Substitutions in an antibody Fv modelled against an HPr family phosphocarrier protein

Target, the HPr family phosphocarrier protein of Bacillus mesophilus: MKSGRINAKDMVTIVQTANNFKSSIVLHVENKIVDVKSFLGLTVSLLSKSSPYKLEVHGDDEEVAKKEMKEAFKEYGIEVEV

Starting Fv, with heavy (HC) and light (LC) chains each numbered sequentially: VH: QVQLQESGPGLVKPSETLSLTCTVSGGSVSNYRYSWGWIRQPPGKGLEWIGSIFSNERTLYNPSLKSRVTISVDTSKNQFSLKMNSMTAADTAVYYCARIATLRPEGGKNKRTDVIDYWGQGTLVTVSS VL: QSALTQPPSVSGAPGQRVAISCTGSSANIGGFFFVHWYQQLPRTAPKLLIYGNNNRPSGVPDRFSGSQSGTSASLVITGLQPEDEADYFCQSIDVDLIAIVFGTGTKVTVL

Backbone model:
């Protein structure tokens, strides 16, 4: 697993994980938000130089989603705050 | 109902820059659930995605056009725009602006997919001396 | 060229069934991504016809249906009507290009 630059195929895995959950899952980058379930939106946000990431999760399955999403990002060297 | 309307010149000289604007009504260009795109169609030919701009103002472009395309947004006017440099006769086409939504298909449970749910009417741009 | 291949044309008589193929690769249709279909009536803008492989927006008749298997998708029109004479485009996302990609387009002619 390379640190630093994440590629588009890595984004597919993150999006697939997000799509397993009913909860709303959004990523905050520099006071802007993106839907983690959108492949193009997530990819454009993570392939550029970035600020600290904050993950916002709301829904009936949010506790499991928070845990699994944090792990999914971490697998590709991305630390998110929940 | 969201509506999209392209505006700009219908005639562009070779080597000049095309500048088009899409005015959005019935919705906001700032809504993070949507992105905004440009697609073109040469006469009698198929559709080609040019690029899209997202609520965080970041852009993705068709790799074949990336070197000469800029898409921008003006939230105060609820508009987004296309600039395409170095126009040639091959760039003659109908240009559409579009909204891309992240929709949840029936039977897809929690899955979402990015789809073009609204198109503008299109504007013909001819490149001719 | 687009990344998705469609037959240039198909035809049928009123009431018949026609099918339009859309062939891609593991980078698009064969991957995670759904297939969408757009109808373009003569001299008009395209309009969303089918999304997420087989979902019809409000106002689209149930004679239009879609399917996806492997790296291919299909749009089926049953009970073909004269007003179905149009161009039809499939669309997916290509992960290698990081791009929206369209099919080459299929003209449906009603005989």
């Amino acid at each position: 697993m390379k640190s630093g630059r994440i590629n588009a195929k890595d984004m597919v895995t993150i999006v697939q994980t997000a799509n397993n959950f009913k909860s709303s899952i959004v990523l905050h980058v520099e006071n802007k938000i993106v839907d983690v379930k959108s492949f193009l939106g997530l990819t454009v946000s993570l392939l550029s130089k970035s600020s600290p990431y904050k993950l916002e999760v709301h829904g009936d399955d949010e506790e499991v989603a928070k845990k699994e999403m944090k792990e999914a990002f971490k697998e590709y060297g991305i630390e998110v705050e929940v | 109902q969201v509506q999209l309307q392209e505006s700009g010149p219908g005639l562009v000289k070779p080597s000049e820059t095309l500048s088009l604007t899409c005015t959005v009504s019935g919705g906001s260009v700032s809504n993070y659930r949507y992105s905004w795109g440009w697609i073109r169609q040469p006469p009698g030919k198929g559709l080609e995605w040019i690029g899209s701009i997202f609520s965080n103002e970041r852009t993705l472009y068709n790799p074949s056009l990336k070197s000469r395309v800029t898409i921008s947004v003006d939230t105060s006017k609820n508009q987004f725009s296309l600039k395409m440099n170095s126009m040639t006769a091959a760039d003659t086409a109908v240009y559409y602006c579009a909204r891309i939504a992240t929709l949840r298909p029936e039977g897809g449970k929690n899955k979402r997919t990015d789809v073009i749910d609204y198109w503008g009417q299109g504007t013909l741009v001819t490149v001719s001396s | 060229q687009s990344a998705l291949t469609q037959p240039p044309s198909v035809s049928g008589a009123p009431g018949q069934r026609v099918a339009i193929s859309c062939t891609g690769s593991s980078a698009n249709i064969g991957g995670f991504f759904f297939v969408h279909w757009y109808q373009q009536l003569p001299r008009t803008a395209p309009k969303l016809l089918i999304y997420g492989n087989n979902n019809r927006p409000s106002g689209v008749p149930d004679r239009f249906s879609g399917s996806q298997s492997g790296t291919s998708a299909s749009l089926v029109i049953t009970g073909l009507q004269p007003e179905d004479e149009a161009d039809y485009f499939c669309q997916s996302i290509d992960v290698d290009l990081i791009a929206i990609v369209f099919g080459t387009g299929t003209k449906v002619t009603v005989l």

All structures and binding outcomes described here were predicted by computer, and none was measured.

Mutant 1 combined HC Phe54→Pro in CDR-H2 with LC Phe33→Tyr in CDR-L1. Phe54 had rested on target Leu40, Gly41 and Val44, and Phe33 on target Val12 and Phe39. It scored below the parent sequence, at this point the starting Fv, and was dropped. Pro54 no longer reached Leu40, and Tyr33 made no lasting contact. A smaller ring and an added hydroxyl may both have suited these nonpolar surfaces poorly.

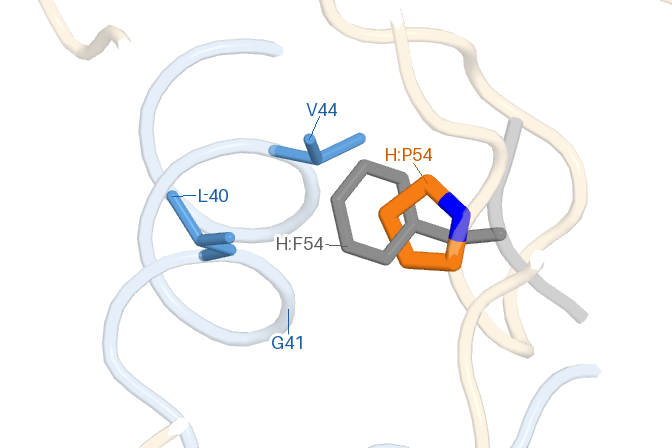
HC Phe54→Pro beside target Leu40, Gly41 and Val44, with the old side chain gray, the new one orange and target residues blue. Here and below, any dashes link polar atoms that lie close in one sampled model; the description keeps to bonds found in a majority of the models.

Mutant 2 carried HC Asn110→Tyr and HC Asp114→Glu, both in CDR-H3. Asn110 had only grazed target Asn19, Asn20 and Phe21, while Asp114 hydrogen-bonded to target Ser38. The pair scored above the parent sequence and replaced it. Tyr110 lay against target Asn20, Phe21 and Lys22. Glu114 kept the Ser38 bond and added hydrogen bonds to the backbone of target Phe39 and Leu40. The longer side chain probably brought its carboxylate to the free amides at the start of that helix, though either substitution could have driven the gain.

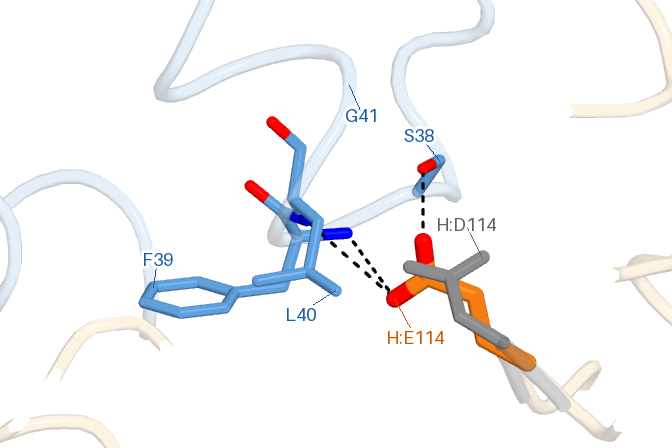
HC Asp114→Glu with target Ser38, Phe39, Leu40 and Gly41.

In mutant 3, HC Phe54→Trp changed the ring on target Leu40, Gly41 and Val44, and HC Thr102→Lys changed a CDR-H3 residue that brushed target Asp35 and Ser38. Its score fell below the parent sequence. Trp54 kept the old contacts and Lys102 formed a salt bridge with Asp35, but HC Glu114 lost its bond to the target Phe39 backbone. The added bulk may have unsettled the glutamate.

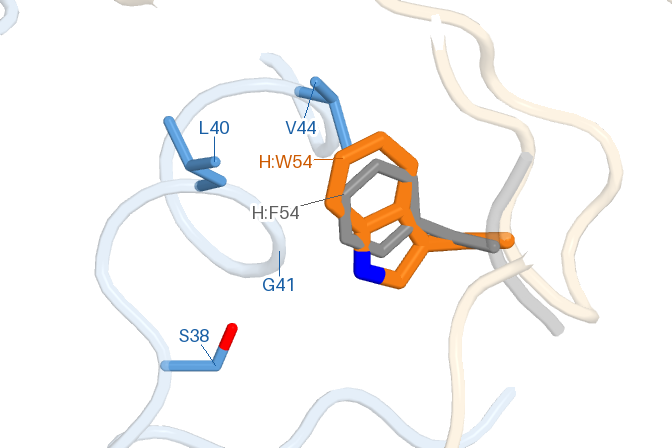
HC Phe54→Trp with target Ser38, Leu40, Gly41 and Val44.

LC Phe32→Leu in CDR-L1 and LC Ala99→Tyr in CDR-L3 made up mutant 4. In this parent sequence, Phe32 leaned on target Gln16 and Ala99 hardly met target Leu40. The mutant scored lower. Leu32 reached target Val12 and Val15 as well as Gln16, and Tyr99 found no steady partner, so the contacts did not explain the decline.

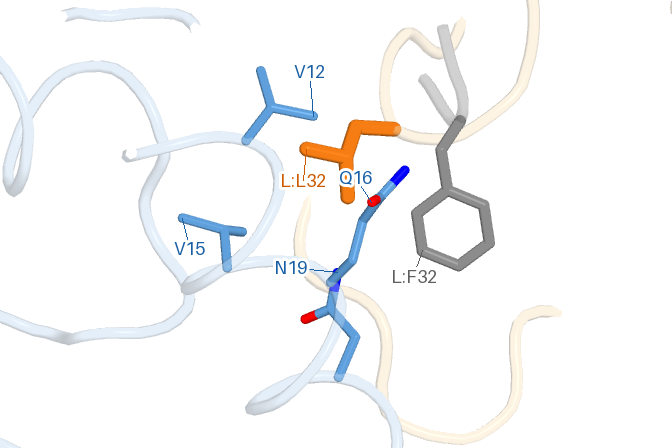
LC Phe32→Leu with target Val12, Val15, Gln16 and Asn19.

Mutant 5 paired HC Phe54→Asn, on the target's Leu40, Gly41 and Val44 patch, with HC Thr102→Tyr, at the edge of target Asp35 and Ser38. It came in far below the parent sequence. Asn54 only skimmed Val44. Tyr102 hydrogen-bonded to Ser38, while HC Glu114 again lost its target Phe39 backbone bond. A small polar amide probably left the hydrophobic patch poorly covered.

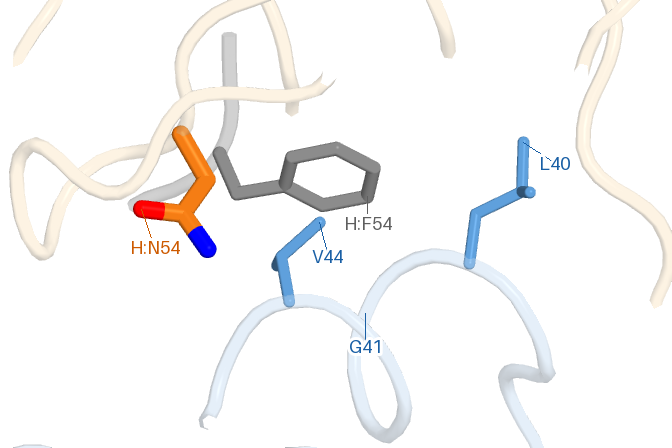
HC Phe54→Asn with target Leu40, Gly41 and Val44.

Mutant 6 introduced HC Arg104→Gln in CDR-H3 and LC Val95→Ile in CDR-L3. Arg104 had no regular contact, whereas Val95 touched target Ala8, Lys9, Val12 and Phe39. It scored level with the parent sequence, which was retained. Gln104 also stayed clear of the target. Ile95 kept only Phe39, and LC Asp96 lost its salt bridge to target Lys9. A regained hydrogen bond from HC Ser55 to the target Ile33 backbone may have offset these losses.

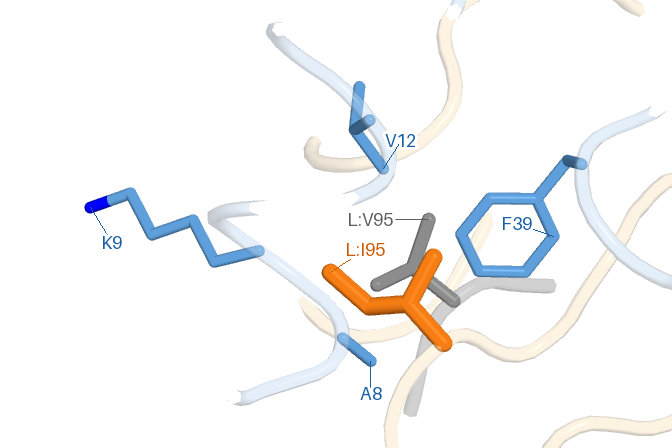
LC Val95→Ile with target Ala8, Lys9, Val12 and Phe39.

For mutant 7, HC Thr102→Leu was joined by LC Ile98→Met in CDR-L3. Thr102 had lightly touched target Asp35 and Ser38, and Ile98 had sat against target Ala8 and Thr43. The result was a score below the parent sequence. Leu102 merely grazed Asp35, Met98 lost Thr43, LC Phe32 left target Gln16, and LC Ile100 left target Leu40. Flexible methionine may have seated the light chain less firmly than branched isoleucine.

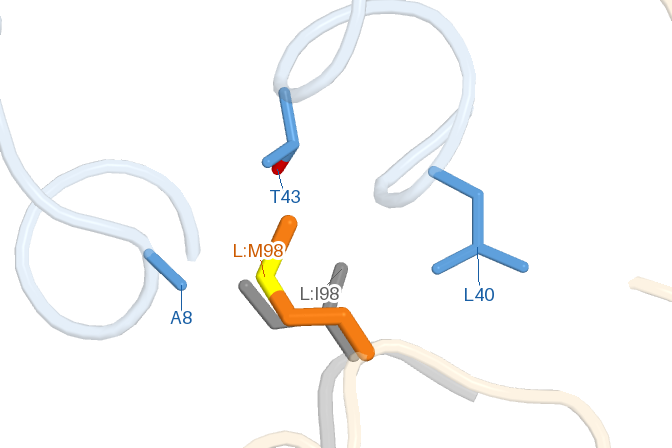
LC Ile98→Met with target Ala8, Leu40 and Thr43.

Mutant 8 contained HC Arg33→Lys in CDR-H1 and LC Ile93→Tyr in CDR-L3. Arg33 had made slight contact with target Ser24, and Ile93 had packed against target Phe39 and Leu40. This mutant scored far below the parent sequence. Lys33 made no steady contact, and Tyr93 held Leu40 but lost Phe39. A large ring with a hydroxyl plausibly fitted this hydrophobic spot badly, although the lysine could have contributed.

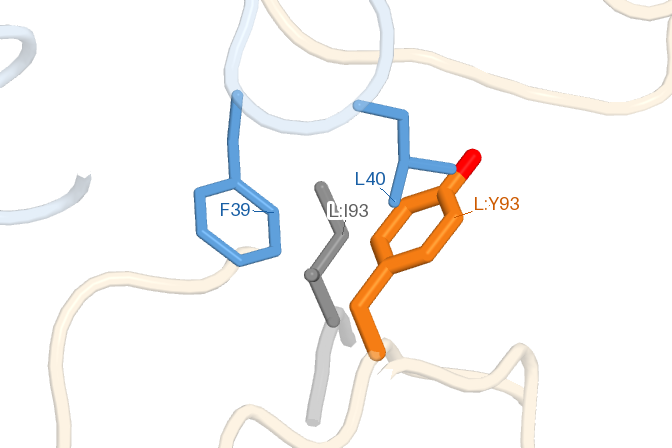
LC Ile93→Tyr with target Phe39 and Leu40.

The substitutions in mutant 9 were HC Asn56→Asp, in CDR-H2 against target Lys32, and HC Tyr110→Gly, over target Asn20, Phe21 and Lys22. Together they scored below the parent sequence. Asp56 added contact with target Val34 and a hydrogen bond to target Ser45, and HC Glu57 formed a salt bridge with Lys32. Gly110, however, barely met the target. Losing the ring, and perhaps loosening the loop, seemed to outweigh the new polar contacts.

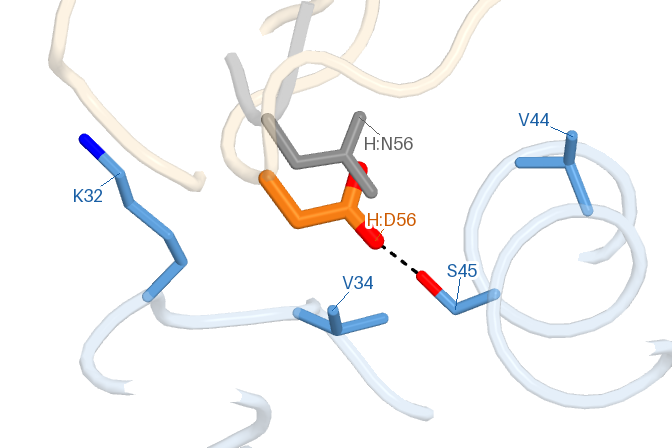
HC Asn56→Asp with target Lys32, Val34, Val44 and Ser45.

Mutant 10 altered neighbors in CDR-H3 with HC Tyr110→His and HC Lys111→Arg. Tyr110 had covered target Asn20, Phe21 and Lys22, and the Lys111 backbone had hydrogen-bonded to that of target Asn19. The score was about unchanged, and the parent sequence stayed. His110 touched and hydrogen-bonded to Asn20. Arg111 only brushed Asn19, but HC Arg112 picked up a bond to it. These polar contacts may have compensated for the smaller ring.

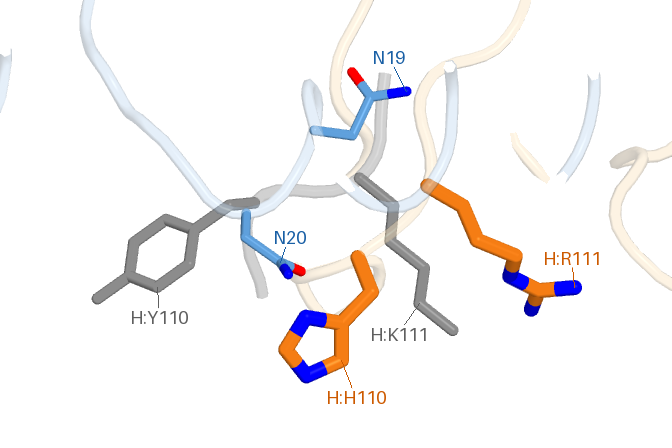
HC Tyr110→His and HC Lys111→Arg with target Asn19 and Asn20, the old binder overlaid on the new pose.

In mutant 11, HC Phe54→Glu and HC Tyr110→Glu replaced the rings lying on target Leu40, Gly41 and Val44 and on target Asn20, Phe21 and Lys22, respectively. It scored below the parent sequence. Glu54 retained only Val44, and Glu110 had no stable contact. Carboxylates, which are costly to strip of water, were probably poor stand-ins for aromatic packing.

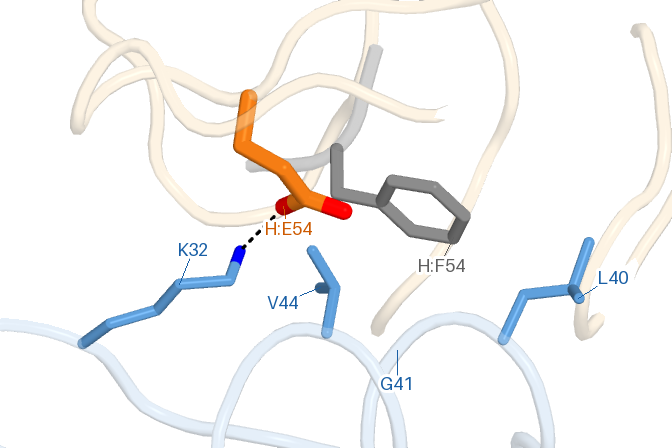
HC Phe54→Glu with target Lys32, Leu40, Gly41 and Val44.

Mutant 12 brought together HC Phe54→Ile, facing target Leu40, Gly41 and Val44, and LC Phe32→Tyr, facing target Gln16. Its score dropped far below the parent sequence. Tyr32 preserved the Gln16 contact, while Ile54 touched only Gly41. This suggested that hydrophobicity alone was insufficient at HC 54, where a flat ring could span more of the helix.

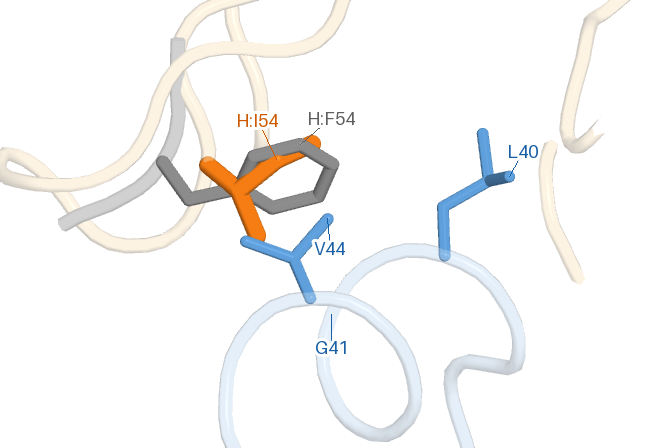
HC Phe54→Ile with target Leu40, Gly41 and Val44.

HC Pro105→Val and HC Gly108→Pro, in mutant 13, changed CDR-H3 residues with no steady hold on the target. The mutant scored above the parent sequence and took its place. Neither new residue made steady contact either. However, HC Tyr110 gained a backbone hydrogen bond with target Asn19, HC Glu114 packed against target Phe39, and HC Arg112 no longer sat close to the like charge of target Lys37. Moving the proline may have reshaped the loop to present these residues better.

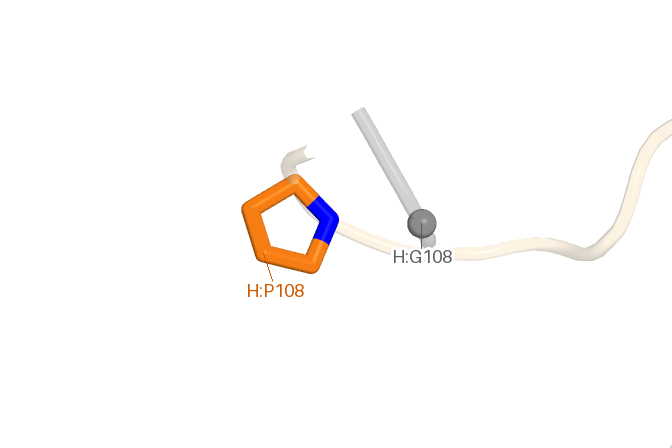
HC Gly108→Pro, with no target residue near enough to be drawn.

Mutant 14 combined HC Arg58→Lys in CDR-H2 with the reversion HC Tyr110→Asn. Arg58 had formed a salt bridge with target Glu30 and touched target Val44, while Tyr110 lay on target Phe21 and Lys22 and bonded to the Asn19 backbone. It scored below the new parent sequence. Lys58 reproduced the arginine's contacts, but Asn110 only skimmed the target and the HC Arg112 repulsion with target Lys37 returned. Loss of the tyrosine was the likelier cause.

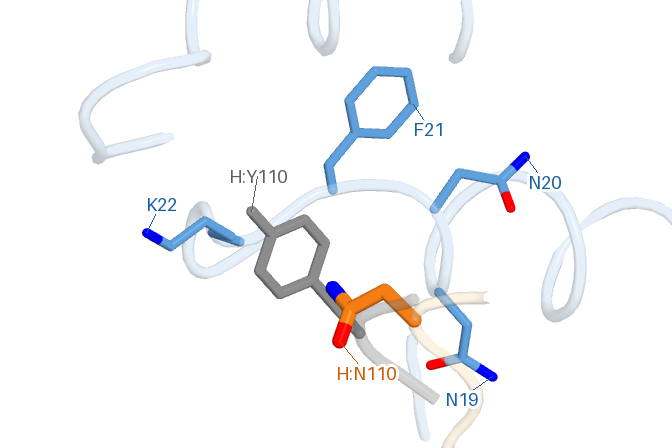
HC Tyr110→Asn with target Asn19, Asn20, Phe21 and Lys22.

Mutant 15 carried HC Arg58→Met and LC Val95→Phe. The arginine had engaged target Glu30 and Val44, and the valine target Ala8, Lys9 and Phe39. The parent sequence scored above it. Phe95 kept the valine's partners and Met58 touched target Val44 and Ser48, but the Glu30 salt bridge disappeared, as did the one from LC Asp96 to target Lys9. A new bridge between HC Glu57 and target Lys32 apparently did not make up the difference.

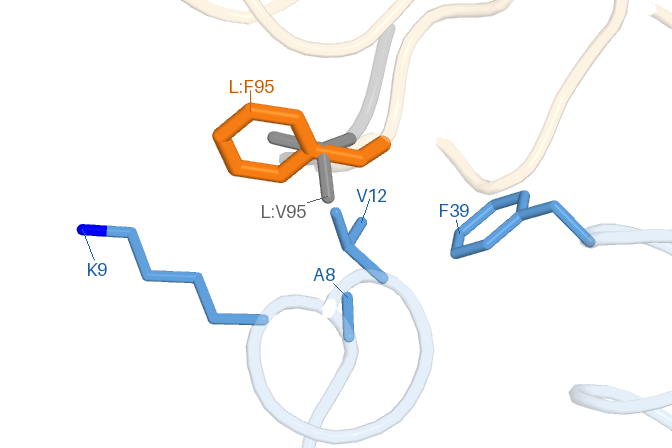
LC Val95→Phe with target Ala8, Lys9, Val12 and Phe39.

Mutant 16 consisted of HC Tyr32→Phe in CDR-H1, against target Val26, Ile33 and Asp35, and LC Phe33→Tyr, against target Phe39. It fell below the parent sequence. HC Phe32 kept the same partners, whereas LC Tyr33 lost its contact, as in mutant 1. The recurrence suggested that a hydroxyl was unwelcome beside Phe39.

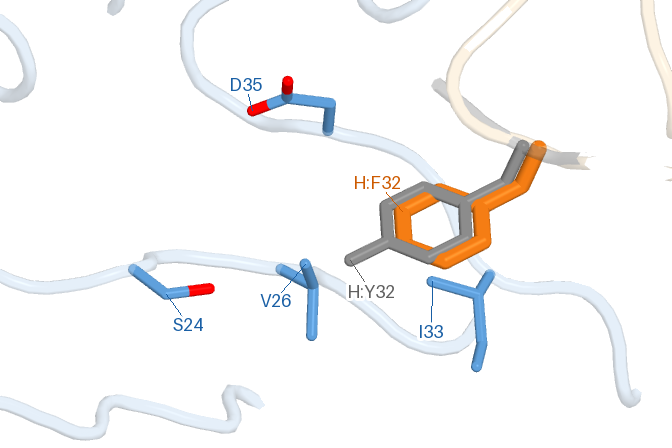
HC Tyr32→Phe with target Ser24, Val26, Ile33 and Asp35.

In mutant 17, HC Asn56→Leu accompanied HC Arg112→Glu. Asn56 had touched target Lys32 and hydrogen-bonded to target Ser45, and Arg112 had lain against target Lys37. This combination scored above the parent sequence and was carried forward. Leu56 hardly touched Lys32, but nearby HC Arg58 gained packing and a hydrogen bond to the backbone at target Val29. Glu112 stayed against Lys37, where a negative charge plausibly fitted better, although no salt bridge appeared and it sat near the like charge of target Asp35. The two effects could not be separated.

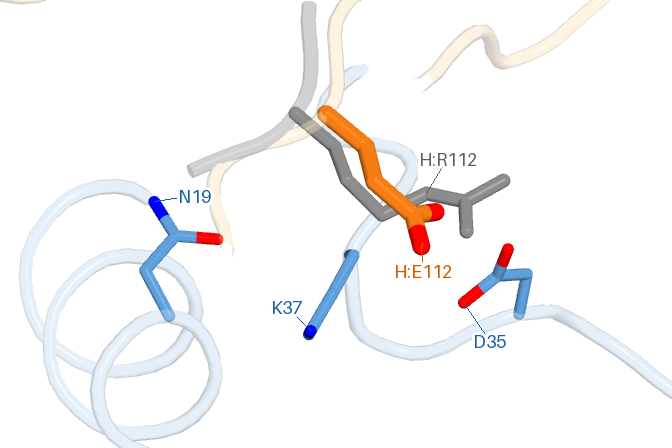
HC Arg112→Glu with target Asn19, Asp35 and Lys37.

Mutant 18 made the CDR-L1 substitutions LC Gly31→Ala and LC Phe32→Gly. Gly31 had no consistent contact, and Phe32 by now covered target Val12, Val15 and Gln16. It scored far below the parent sequence. Both new residues hydrogen-bonded to Gln16 through their backbones, which probably could not replace the ring's hydrophobic packing on the helix.

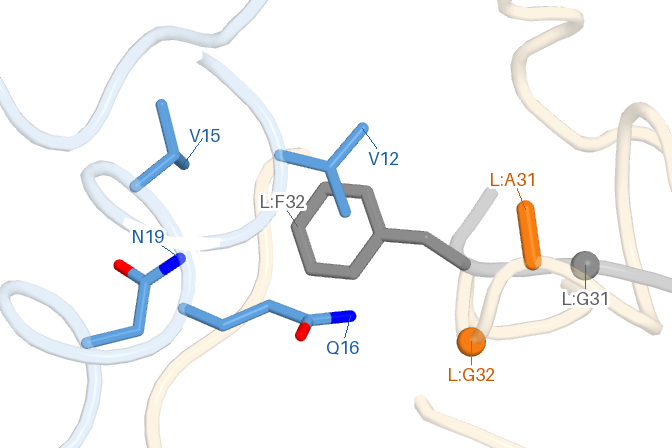
LC Gly31→Ala and LC Phe32→Gly with target Val12, Val15, Gln16 and Asn19.

Mutant 17 was the best design overall, scoring far above the starting Fv with a confidently predicted interface. It carried HC Asn56→Leu, Pro105→Val, Gly108→Pro, Asn110→Tyr, Arg112→Glu and Asp114→Glu, with the LC unchanged.

Final sequence: VH: QVQLQESGPGLVKPSETLSLTCTVSGGSVSNYRYSWGWIRQPPGKGLEWIGSIFSLERTLYNPSLKSRVTISVDTSKNQFSLKMNSMTAADTAVYYCARIATLRVEGPKYKETEVIDYWGQGTLVTVSS VL: QSALTQPPSVSGAPGQRVAISCTGSSANIGGFFFVHWYQQLPRTAPKLLIYGNNNRPSGVPDRFSGSQSGTSASLVITGLQPEDEADYFCQSIDVDLIAIVFGTGTKVTVL

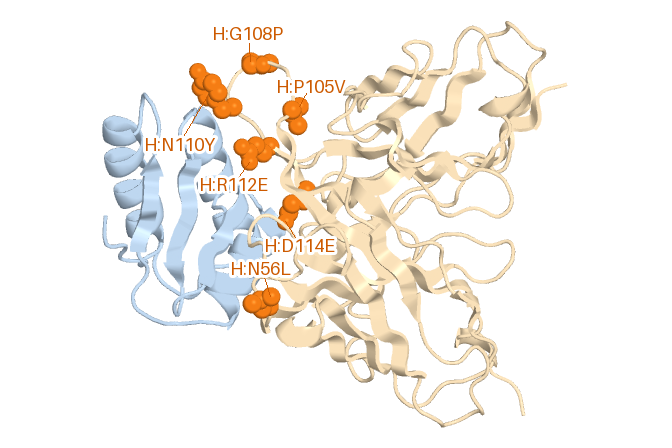
The whole final complex, with the target pale blue, the binder pale orange and side chains that differ from the start as orange spheres.

Because substitutions came in pairs, preferences at single positions remained inferences. The predictions favored hydrophobic cover for the target's helices: phenylalanine at HC 54 over Leu40, Gly41 and Val44, at LC 32 over Val12, Val15 and Gln16, and at LC 33 against Phe39. Branched aliphatic residues suited LC 93, 95 and 98, around target Ala8, Phe39, Leu40 and Thr43. The target's strands were met by HC Tyr32 on Val26 and Ile33 and by HC Arg58 reaching Val29.

In CDR-H3, the predictions favored glutamate at HC 114 for target Ser38 and the backbone from Phe39 to Gly41, and tyrosine at HC 110 along target Asn20 to Lys22, with histidine tolerated. Valine at HC 105 with proline at 108 was also favored, as was glutamate at HC 112, beside target Lys37, together with leucine at HC 56.

The predictions argued against replacing HC Phe54 with any residue tried, removing the ring at HC 110 or LC 32, placing tyrosine at LC 33 or 93, and enlarging HC Thr102. New hydrogen bonds and salt bridges generally failed to rescue the predicted binding of mutants that had given up aromatic packing.